Biochemist: A leucine in a target loop lies at the heart of this site, ringed by a nanobody's CDR1 and CDR3. The target is a zinc ribbon domain-containing protein from Alphaproteobacteria: MSLLCQSCGMPFSRSGLAHGHESDGSPSADYCALCYDGGVFLQPAMKRTSMQHLVMHSFEREGWPNAAAWAATRHIAFLKRWRGTKTPQT

The starting nanobody is: QVQLQESGGGLVQAGGSLRLSCAKSGRIFLVKAMGWFRQAPGKEREFVAAIELKSGITNYADSVKGRFTILRDKGMNTAYLQMNSLEPEDTAVYYCAASGRLTEDEERYAFWGQGTQVTVSS

The predicted pose of the binder on its target:
């Protein structure tokens, strides 16, 4: 089981974030229930930069300065969904 | 990171009304739907109502149709459950939950509140 959702970067522990599910109903090791269900991503056309902007905007709404929010989202490029590894399709 | 806080539970007479609130906070960027579930003592948790936050599309369990209404705030940070014509069978702990899509399936809900007690006396 990954420590972070490999799509959005949100941690599974400490937040109570549920894992998504594969098409056979088993829990995903890598992806959370906000991003992934039934073996597919819930926003399949989303681009890496769009995910980075969404997460950055969320940090800013929590009161983070723009530069800190930007820095906190650079790691998204290294998550499994965005590294060019196999990505399930809808 | 997403935090859900229920409020508005309590004791009410049969035939009465009660409004539950659920506020979400934290990193809410992928939450697309909010739902209410309930669990009576000795029973499995069951679906009550859900709303897709952007569109306002709603689903209700058959047992509550016509009596309960799910609503959302304009800011889409708060969901409400208006419960009218309450019966003793509605007595339960009510849970708010957040999801990436509109669904009745509790396993598809990513975050859960701690619950608020609703008690309907006869």
């Amino acid at each position: 089981m990954s420590l972070l959702c490999q799509s959005c970067g949100m941690p599974f522990s400490r937040s109570g974030l549920a894992h998504g599910h594969e098409s056979d109903g088993s829990p995903s090791a890598d992806y959370c229930a906000l991003c992934y269900d039934g073996g597919v991503f819930l926003q399949p056309a989303m681009k890496r930069t769009s995910m980075q902007h969404l997460v950055m905007h969320s940090f800013e709404r929590e009161g983070w300065p723009n530069a800190a929010a930007w820095a906190a989202t650079r790691h998204i490029a290294f998550l499994k969904r965005w590294r060019g590894t196999k990505t399930p399709q809808t | 990171q997403v935090q859900l806080q229920e409020s508005g539970g309590g004791l009410v007479q049969a035939g009465g009304s009660l409004r539950l609130s659920c506020a979400k906070s934290g990193r809410i960027f992928l939450v697309k739907a909010m739902g209410w579930f309930r669990q009576a003592p000795g029973k499995e948790r069951e679906f009550v109502a859900a709303i897709e936050l952007k569109s306002g599309i709603t689903n209700y369990a058959d047992s509550v149709k016509g009596r309960f209404t799910i609503l959302r705030d304009k800011g889409m940070n708060t969901a409400y459950l208006q419960m009218n014509s309450l019966e003793p069978e509605d007595t339960a702990v009510y849970y708010c939950a957040a999801s990436g899509r509109l669904t009745e399936d509790e396993e598809r809900y990513a975050f859960w509140g701690q619950g608020t007690q609703v008690t309907v006396s006869s």

Structural biologist: Every structure and binding outcome here is computed, not measured. Numbering runs sequentially along each chain, without an antibody scheme.

Biochemist: The binder's Lys32, in CDR1, grazes target Gln43. Does Lys32Leu do anything to binding at all?

Structural biologist: Yes, it weakens predicted binding. The mutant has no reliable pose, and so faint an original contact doesn't explain the loss.

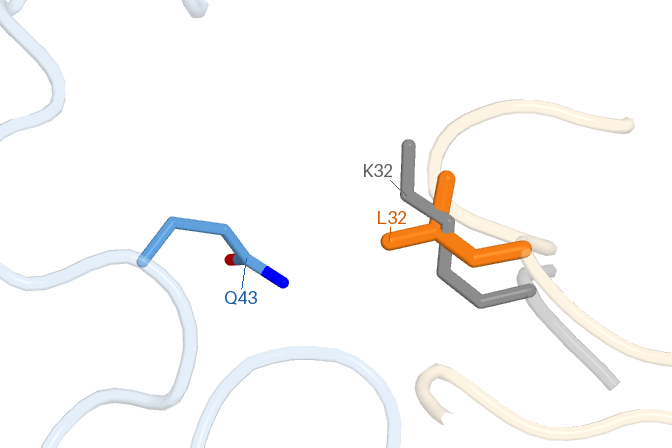
Lys32Leu beside target Gln43, with the old side chain gray, the new one orange and the target blue. Throughout, dashed lines are the polar contacts of just the one model drawn; the text follows the consensus of the predictions, so the two can differ.

Biochemist: Nearby, Leu30 rests against target Cys8 and Leu34. After Leu30Phe, does binding go down?

Structural biologist: No, it is predicted to stay level, so leucine remains. The ring reaches target Leu34, Cys35, Gln43, Met46, Met51 and Leu54, a largely hydrophobic patch that apparently accepts extra bulk without rewarding it.

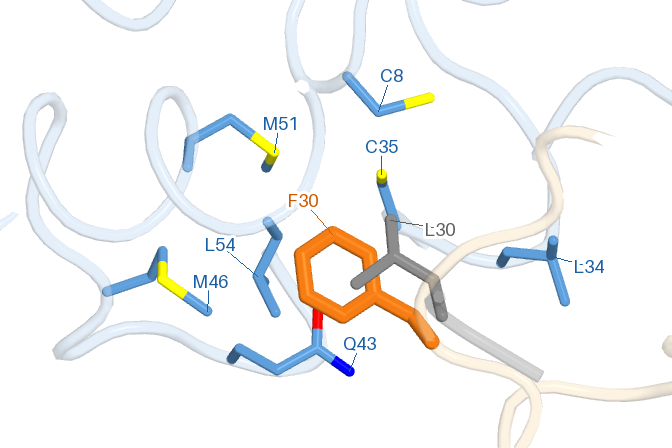
Leu30Phe among target Cys8, Leu34, Met46 and Met51.

Biochemist: In CDR3, Arg108 hydrogen-bonds to target His21 and forms a salt bridge with Asp37. With Arg108Lys, should we expect improvement?

Structural biologist: No, expect no meaningful change, and arginine stays. Lysine loses His21 but keeps the bridge, while binder Arg101 picks up target Leu42. The positive charge is probably what counts.

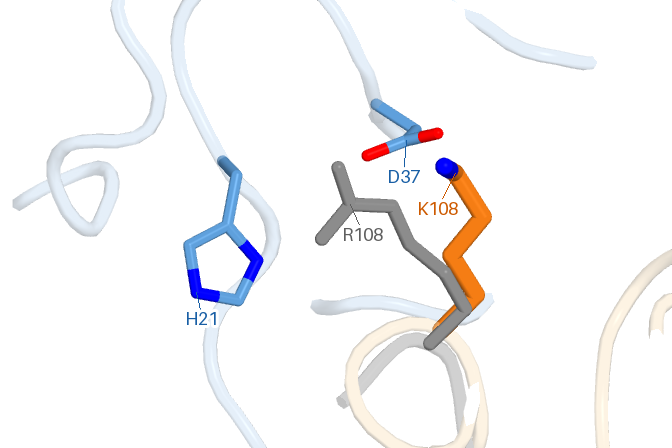
Arg108Lys with target His21 and Asp37.

Biochemist: Ser99 in CDR3 only brushes target Leu34. Suppose Ser99Ala were introduced: what would happen?

Structural biologist: Binding is predicted to improve, and this becomes the working design. Alanine touches Leu34 just as lightly, so the contacts leave the gain unexplained.

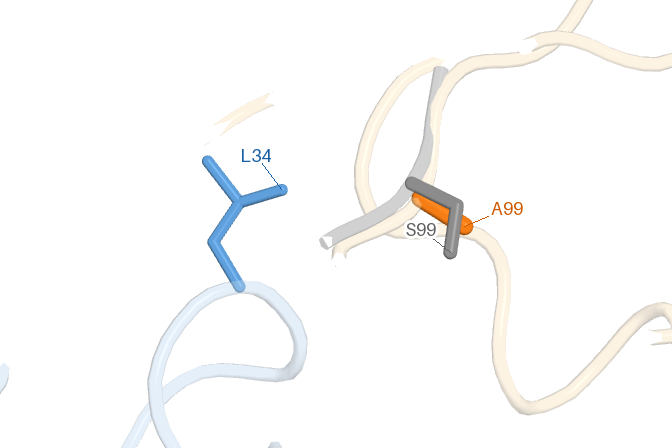
Ser99Ala near target Leu34.

Biochemist: Back to Leu30, on target Cys8 and Leu34. If I introduce Leu30Ala, does binding go down?

Structural biologist: Yes, predicted binding drops sharply, and no convincing complex emerges. A methyl group is probably too short to cover that patch.

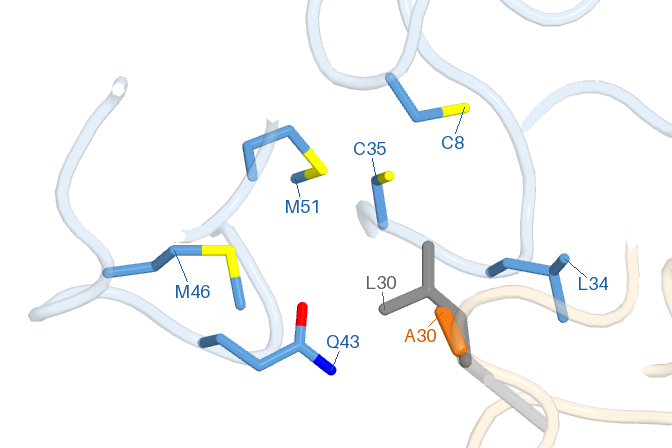
Leu30Ala with target Cys8, Leu34 and Met51.

Biochemist: Would you expect Leu30Pro, at that same patch, to help the binder engage?

Structural biologist: No, it is expected to hinder engagement severely. The pose is uncertain, but proline lacks leucine's reach and may also distort the loop.

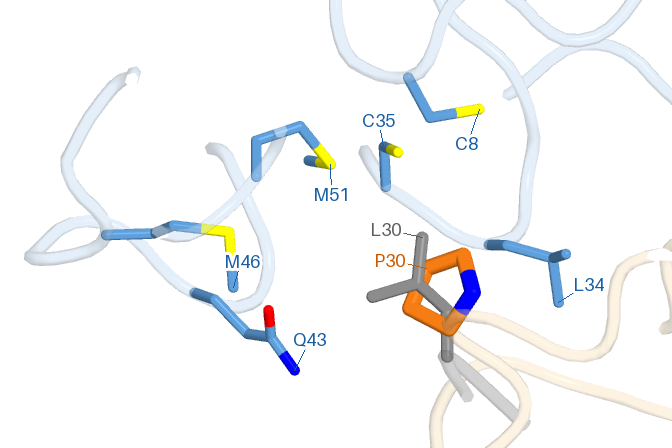
Leu30Pro with target Cys8, Leu34 and Met46.

Biochemist: Arg101 in CDR3 lies against target Asp37 in a salt bridge. Does Arg101Met do anything to binding?

Structural biologist: Yes, it weakens it in the prediction, leaving no dependable pose. Methionine is long but neutral, so the missing charge pair is the likely cause.

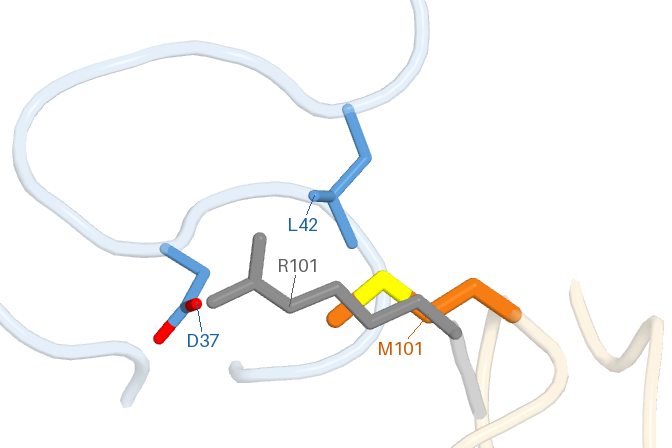
Arg101Met beside target Asp37 and Leu42.

Biochemist: Leu30 still sits on target Cys8 and Leu34. After Leu30Ile, does binding fall?

Structural biologist: Yes, computed binding goes down. Isoleucine keeps both partners, and binder Val2 gains target Met10, so the contacts don't account for it. Branching next to the backbone may fit less well, something leucine and phenylalanine both avoid.

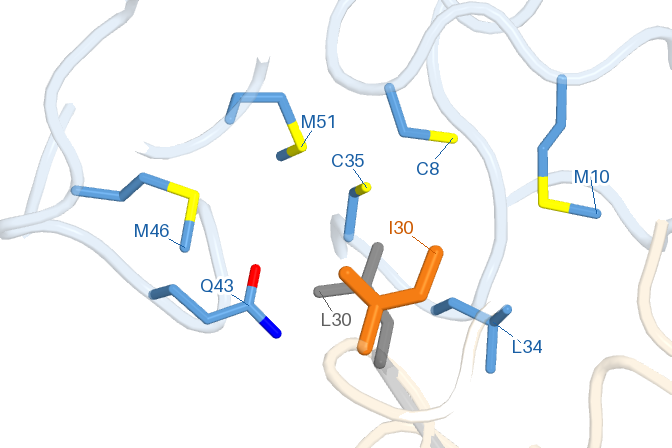
Leu30Ile among target Cys8, Met10 and Leu34.

Biochemist: Ala110 in CDR3 nestles against target Ala33 and Leu34, with a backbone-to-backbone hydrogen bond to Ala18. Should we expect Ala110Leu to improve things?

Structural biologist: No, expect a steep decline. The mutant cannot be placed with confidence; leucine probably crowds a spot where the backbones must approach closely.

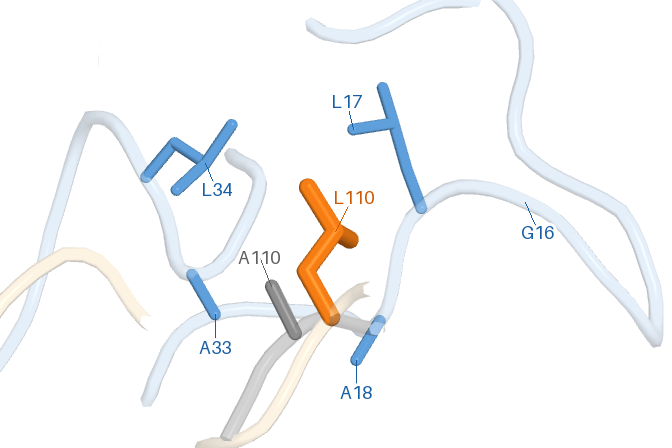
Ala110Leu with target Ala18, Ala33 and Leu34.

Biochemist: Ser55 in CDR2 makes no lasting target contact. Suppose we introduced Ser55Thr?

Structural biologist: Little change is predicted, so serine stays. Threonine finds no steady partner either, presumably being too far away.

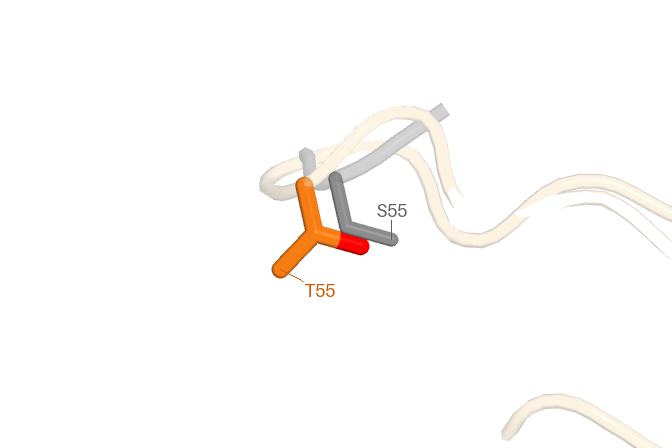
Ser55Thr, with no target residue close enough to draw.

Biochemist: In the working design, CDR1's Arg27 leans on target Met10 and Phe59. So with Arg27His, does binding go down?

Structural biologist: No, it holds steady in the model. Histidine keeps both and adds target Val55, while binder Leu30 gains target Met51. Arginine stays, though its charge seems dispensable.

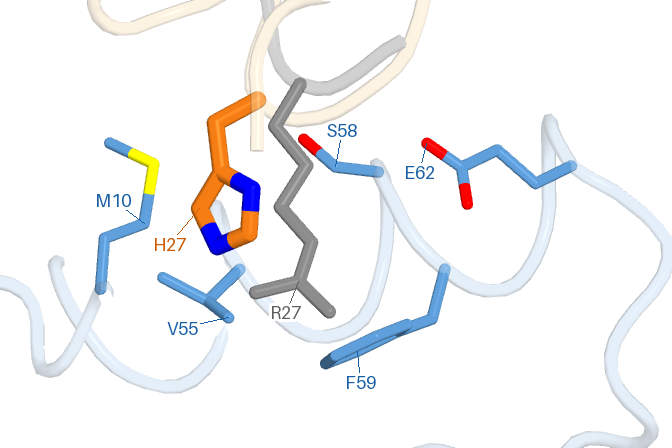
Arg27His with target Met10, Val55 and Phe59.

Biochemist: Starting from those same arginine contacts, would you expect Arg27Trp to help?

Structural biologist: No, predicted engagement seems unaffected, and the edit is left out. Tryptophan meets target Met10, Val55 and Ser58, and binder Leu30 again reaches Met51. Various large side chains apparently serve equally here.

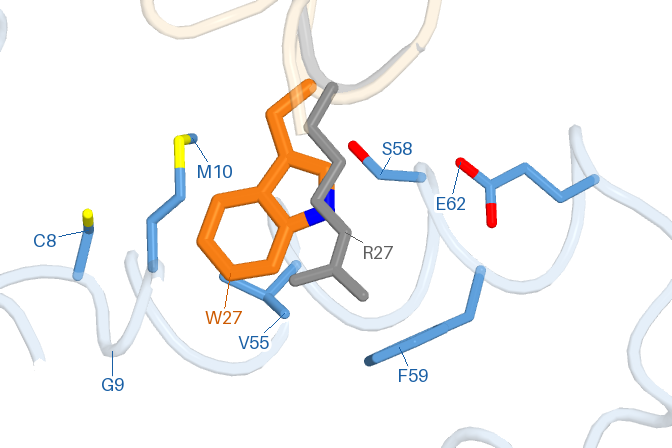
Arg27Trp with target Met10, Val55, Ser58 and Phe59.

Biochemist: Gly100 in CDR3 skims target Ala33, Leu34 and Leu42. Does Gly100Ala do anything at all?

Structural biologist: Yes, it greatly strengthens predicted binding and joins the working design. Alanine presses on Leu34, perhaps filling a gap and stiffening the loop. CDR1 contacts shift too: binder Arg27 gives up target Met10 and gains a backbone hydrogen bond to Glu62, while binder Leu30 trades target Cys8 for Leu54.

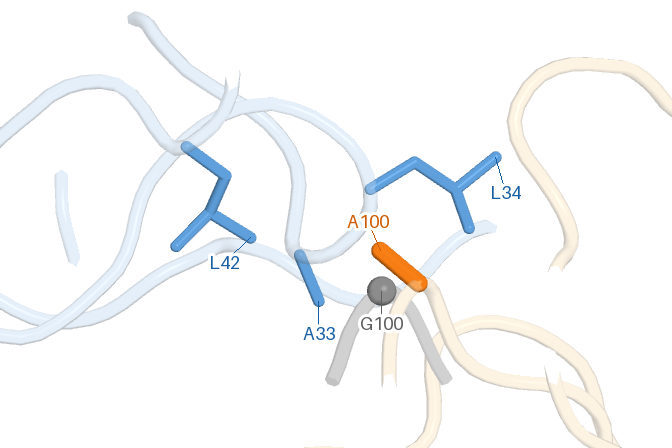
Gly100Ala beside target Ala33, Leu34 and Leu42.

Biochemist: Phe29 in CDR1 covers target Cys8, Met10, Leu54, Val55 and Ser58. After Phe29Val, does binding go down?

Structural biologist: No, it is predicted to go up instead, so valine is carried forward. It keeps only Leu54 and Val55. Binder Gly26 gains a backbone hydrogen bond to target Arg61, and binder Leu30 exchanges target Leu34 for Gln43. The smaller side chain may let CDR1 settle better along the target helix.

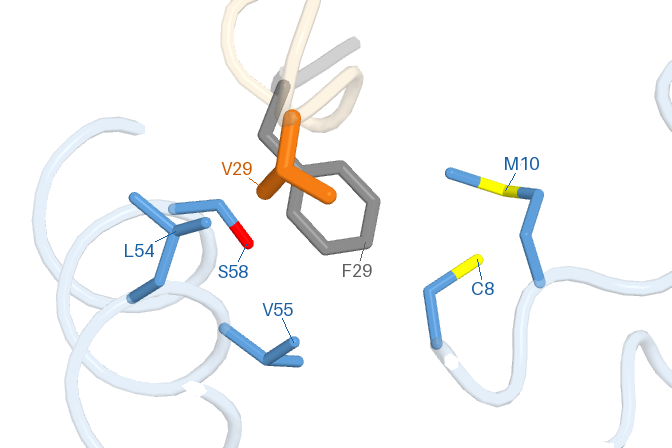
Phe29Val among target Cys8, Met10, Leu54, Val55 and Ser58.

Biochemist: Arg108 still pairs with target Asp37. If we introduced Arg108Leu, should the binder improve?

Structural biologist: No, expect a large decline, with no trustworthy pose. Since lysine is tolerated in the earlier design, losing the charge is the likely problem.

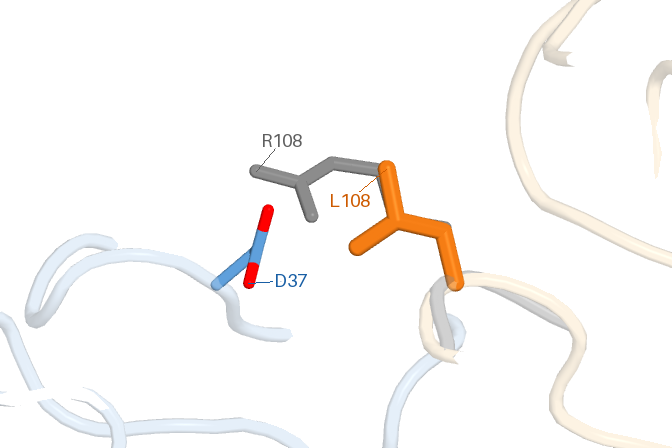
Arg108Leu laid onto the earlier design's pose, beside target Asp37.

Biochemist: Phe111 in CDR3 contacts target Met10, Ser15, Gly16, Leu17 and Leu34. What would happen with Phe111Ser?

Structural biologist: Predicted binding would weaken greatly. Serine merely grazes Ser15. Binder Gln1 gains target Met10 and binder Leu30 regains Leu34, but the binder's Gly26 loses target Arg61, and its Arg27 loses target Phe59 and Glu62. The ring probably provides a hydrophobic anchor that also helps position CDR1.

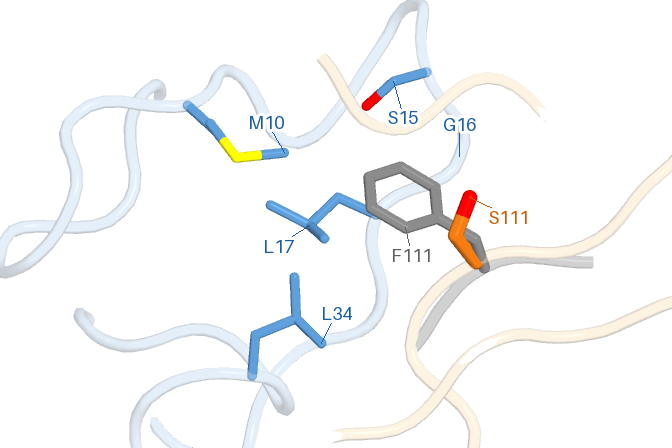
Phe111Ser with target Met10, Ser15, Leu17 and Leu34.

Biochemist: The backbone of Gly26, in CDR1, hydrogen-bonds to target Arg61 and Glu62. If I introduce Gly26Arg, does binding drop?

Structural biologist: No, computed binding goes up, and the working design takes the edit. The new arginine lies along Arg61 and hydrogen-bonds to its backbone, which may outweigh the like charges and the lost Glu62 bond.

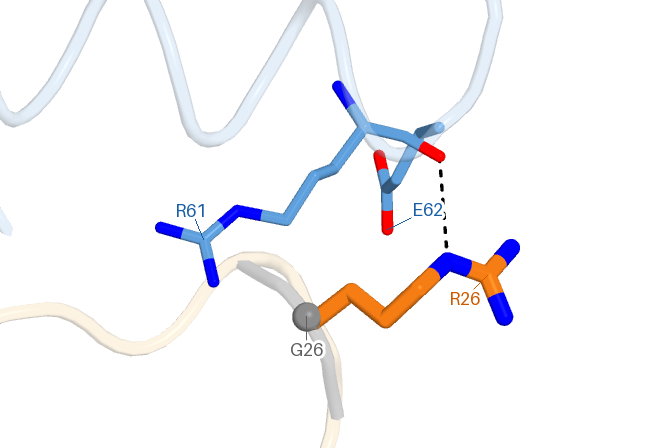
Gly26Arg with target Arg61 and Glu62.

Biochemist: Tyr109 in CDR3 has only glancing contact with target Ala18. Would you expect Tyr109Thr to help?

Structural biologist: No, it is predicted to hinder engagement badly, and no clear pose results. Target contacts don't explain that; tyrosine might support the shape of CDR3.

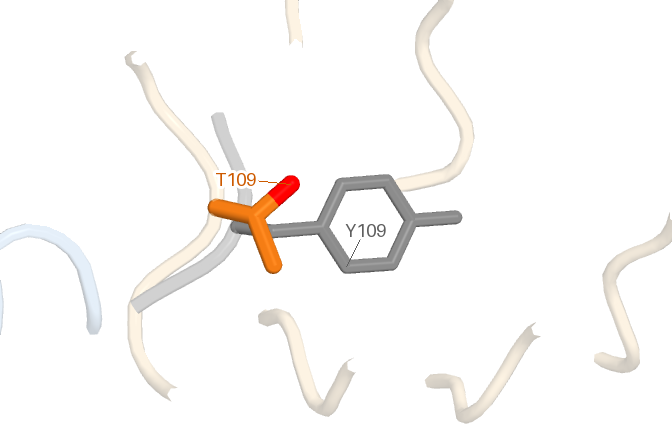
Tyr109Thr laid onto the earlier design's pose, with no target residue close enough to draw.

Biochemist: Which design comes out best overall?

Structural biologist: The one combining Gly26Arg, Phe29Val, Ser99Ala and Gly100Ala. It has a confidently modelled interface and is predicted to bind far better than the start: QVQLQESGGGLVQAGGSLRLSCAKSRRIVLVKAMGWFRQAPGKEREFVAAIELKSGITNYADSVKGRFTILRDKGMNTAYLQMNSLEPEDTAVYYCAAAARLTEDEERYAFWGQGTQVTVSS

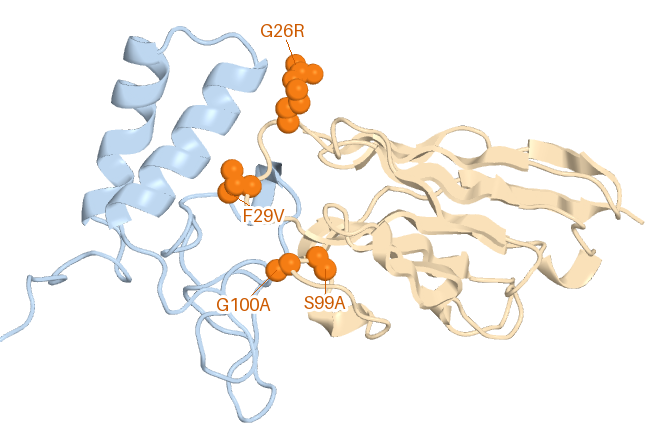
The final complex, with the target pale blue, the binder pale orange and the changed side chains as orange spheres.

Biochemist: So what does this target want from a binder?

Structural biologist: The predictions favor close hydrophobic packing around target Leu34, supplied by the binder's Phe111, Val31 and small alanines at 100 and 110, with Ala110 also bonding to the backbone of target Ala18. They favor alanine over serine at binder position 99, and positive charges at 101 and 108 facing target Asp37.

Along the target helix, they favor valine over phenylalanine at binder position 29, leucine or phenylalanine at 30, and arginine at 26 against target Arg61. Binder positions 27 and 55 tolerate the substitutions considered.

They disfavor removing either charge facing Asp37, putting alanine, proline or isoleucine at 30, adding bulk at 110, swapping the rings at 109 or 111 for small polar side chains, and replacing the binder's Lys32 with leucine.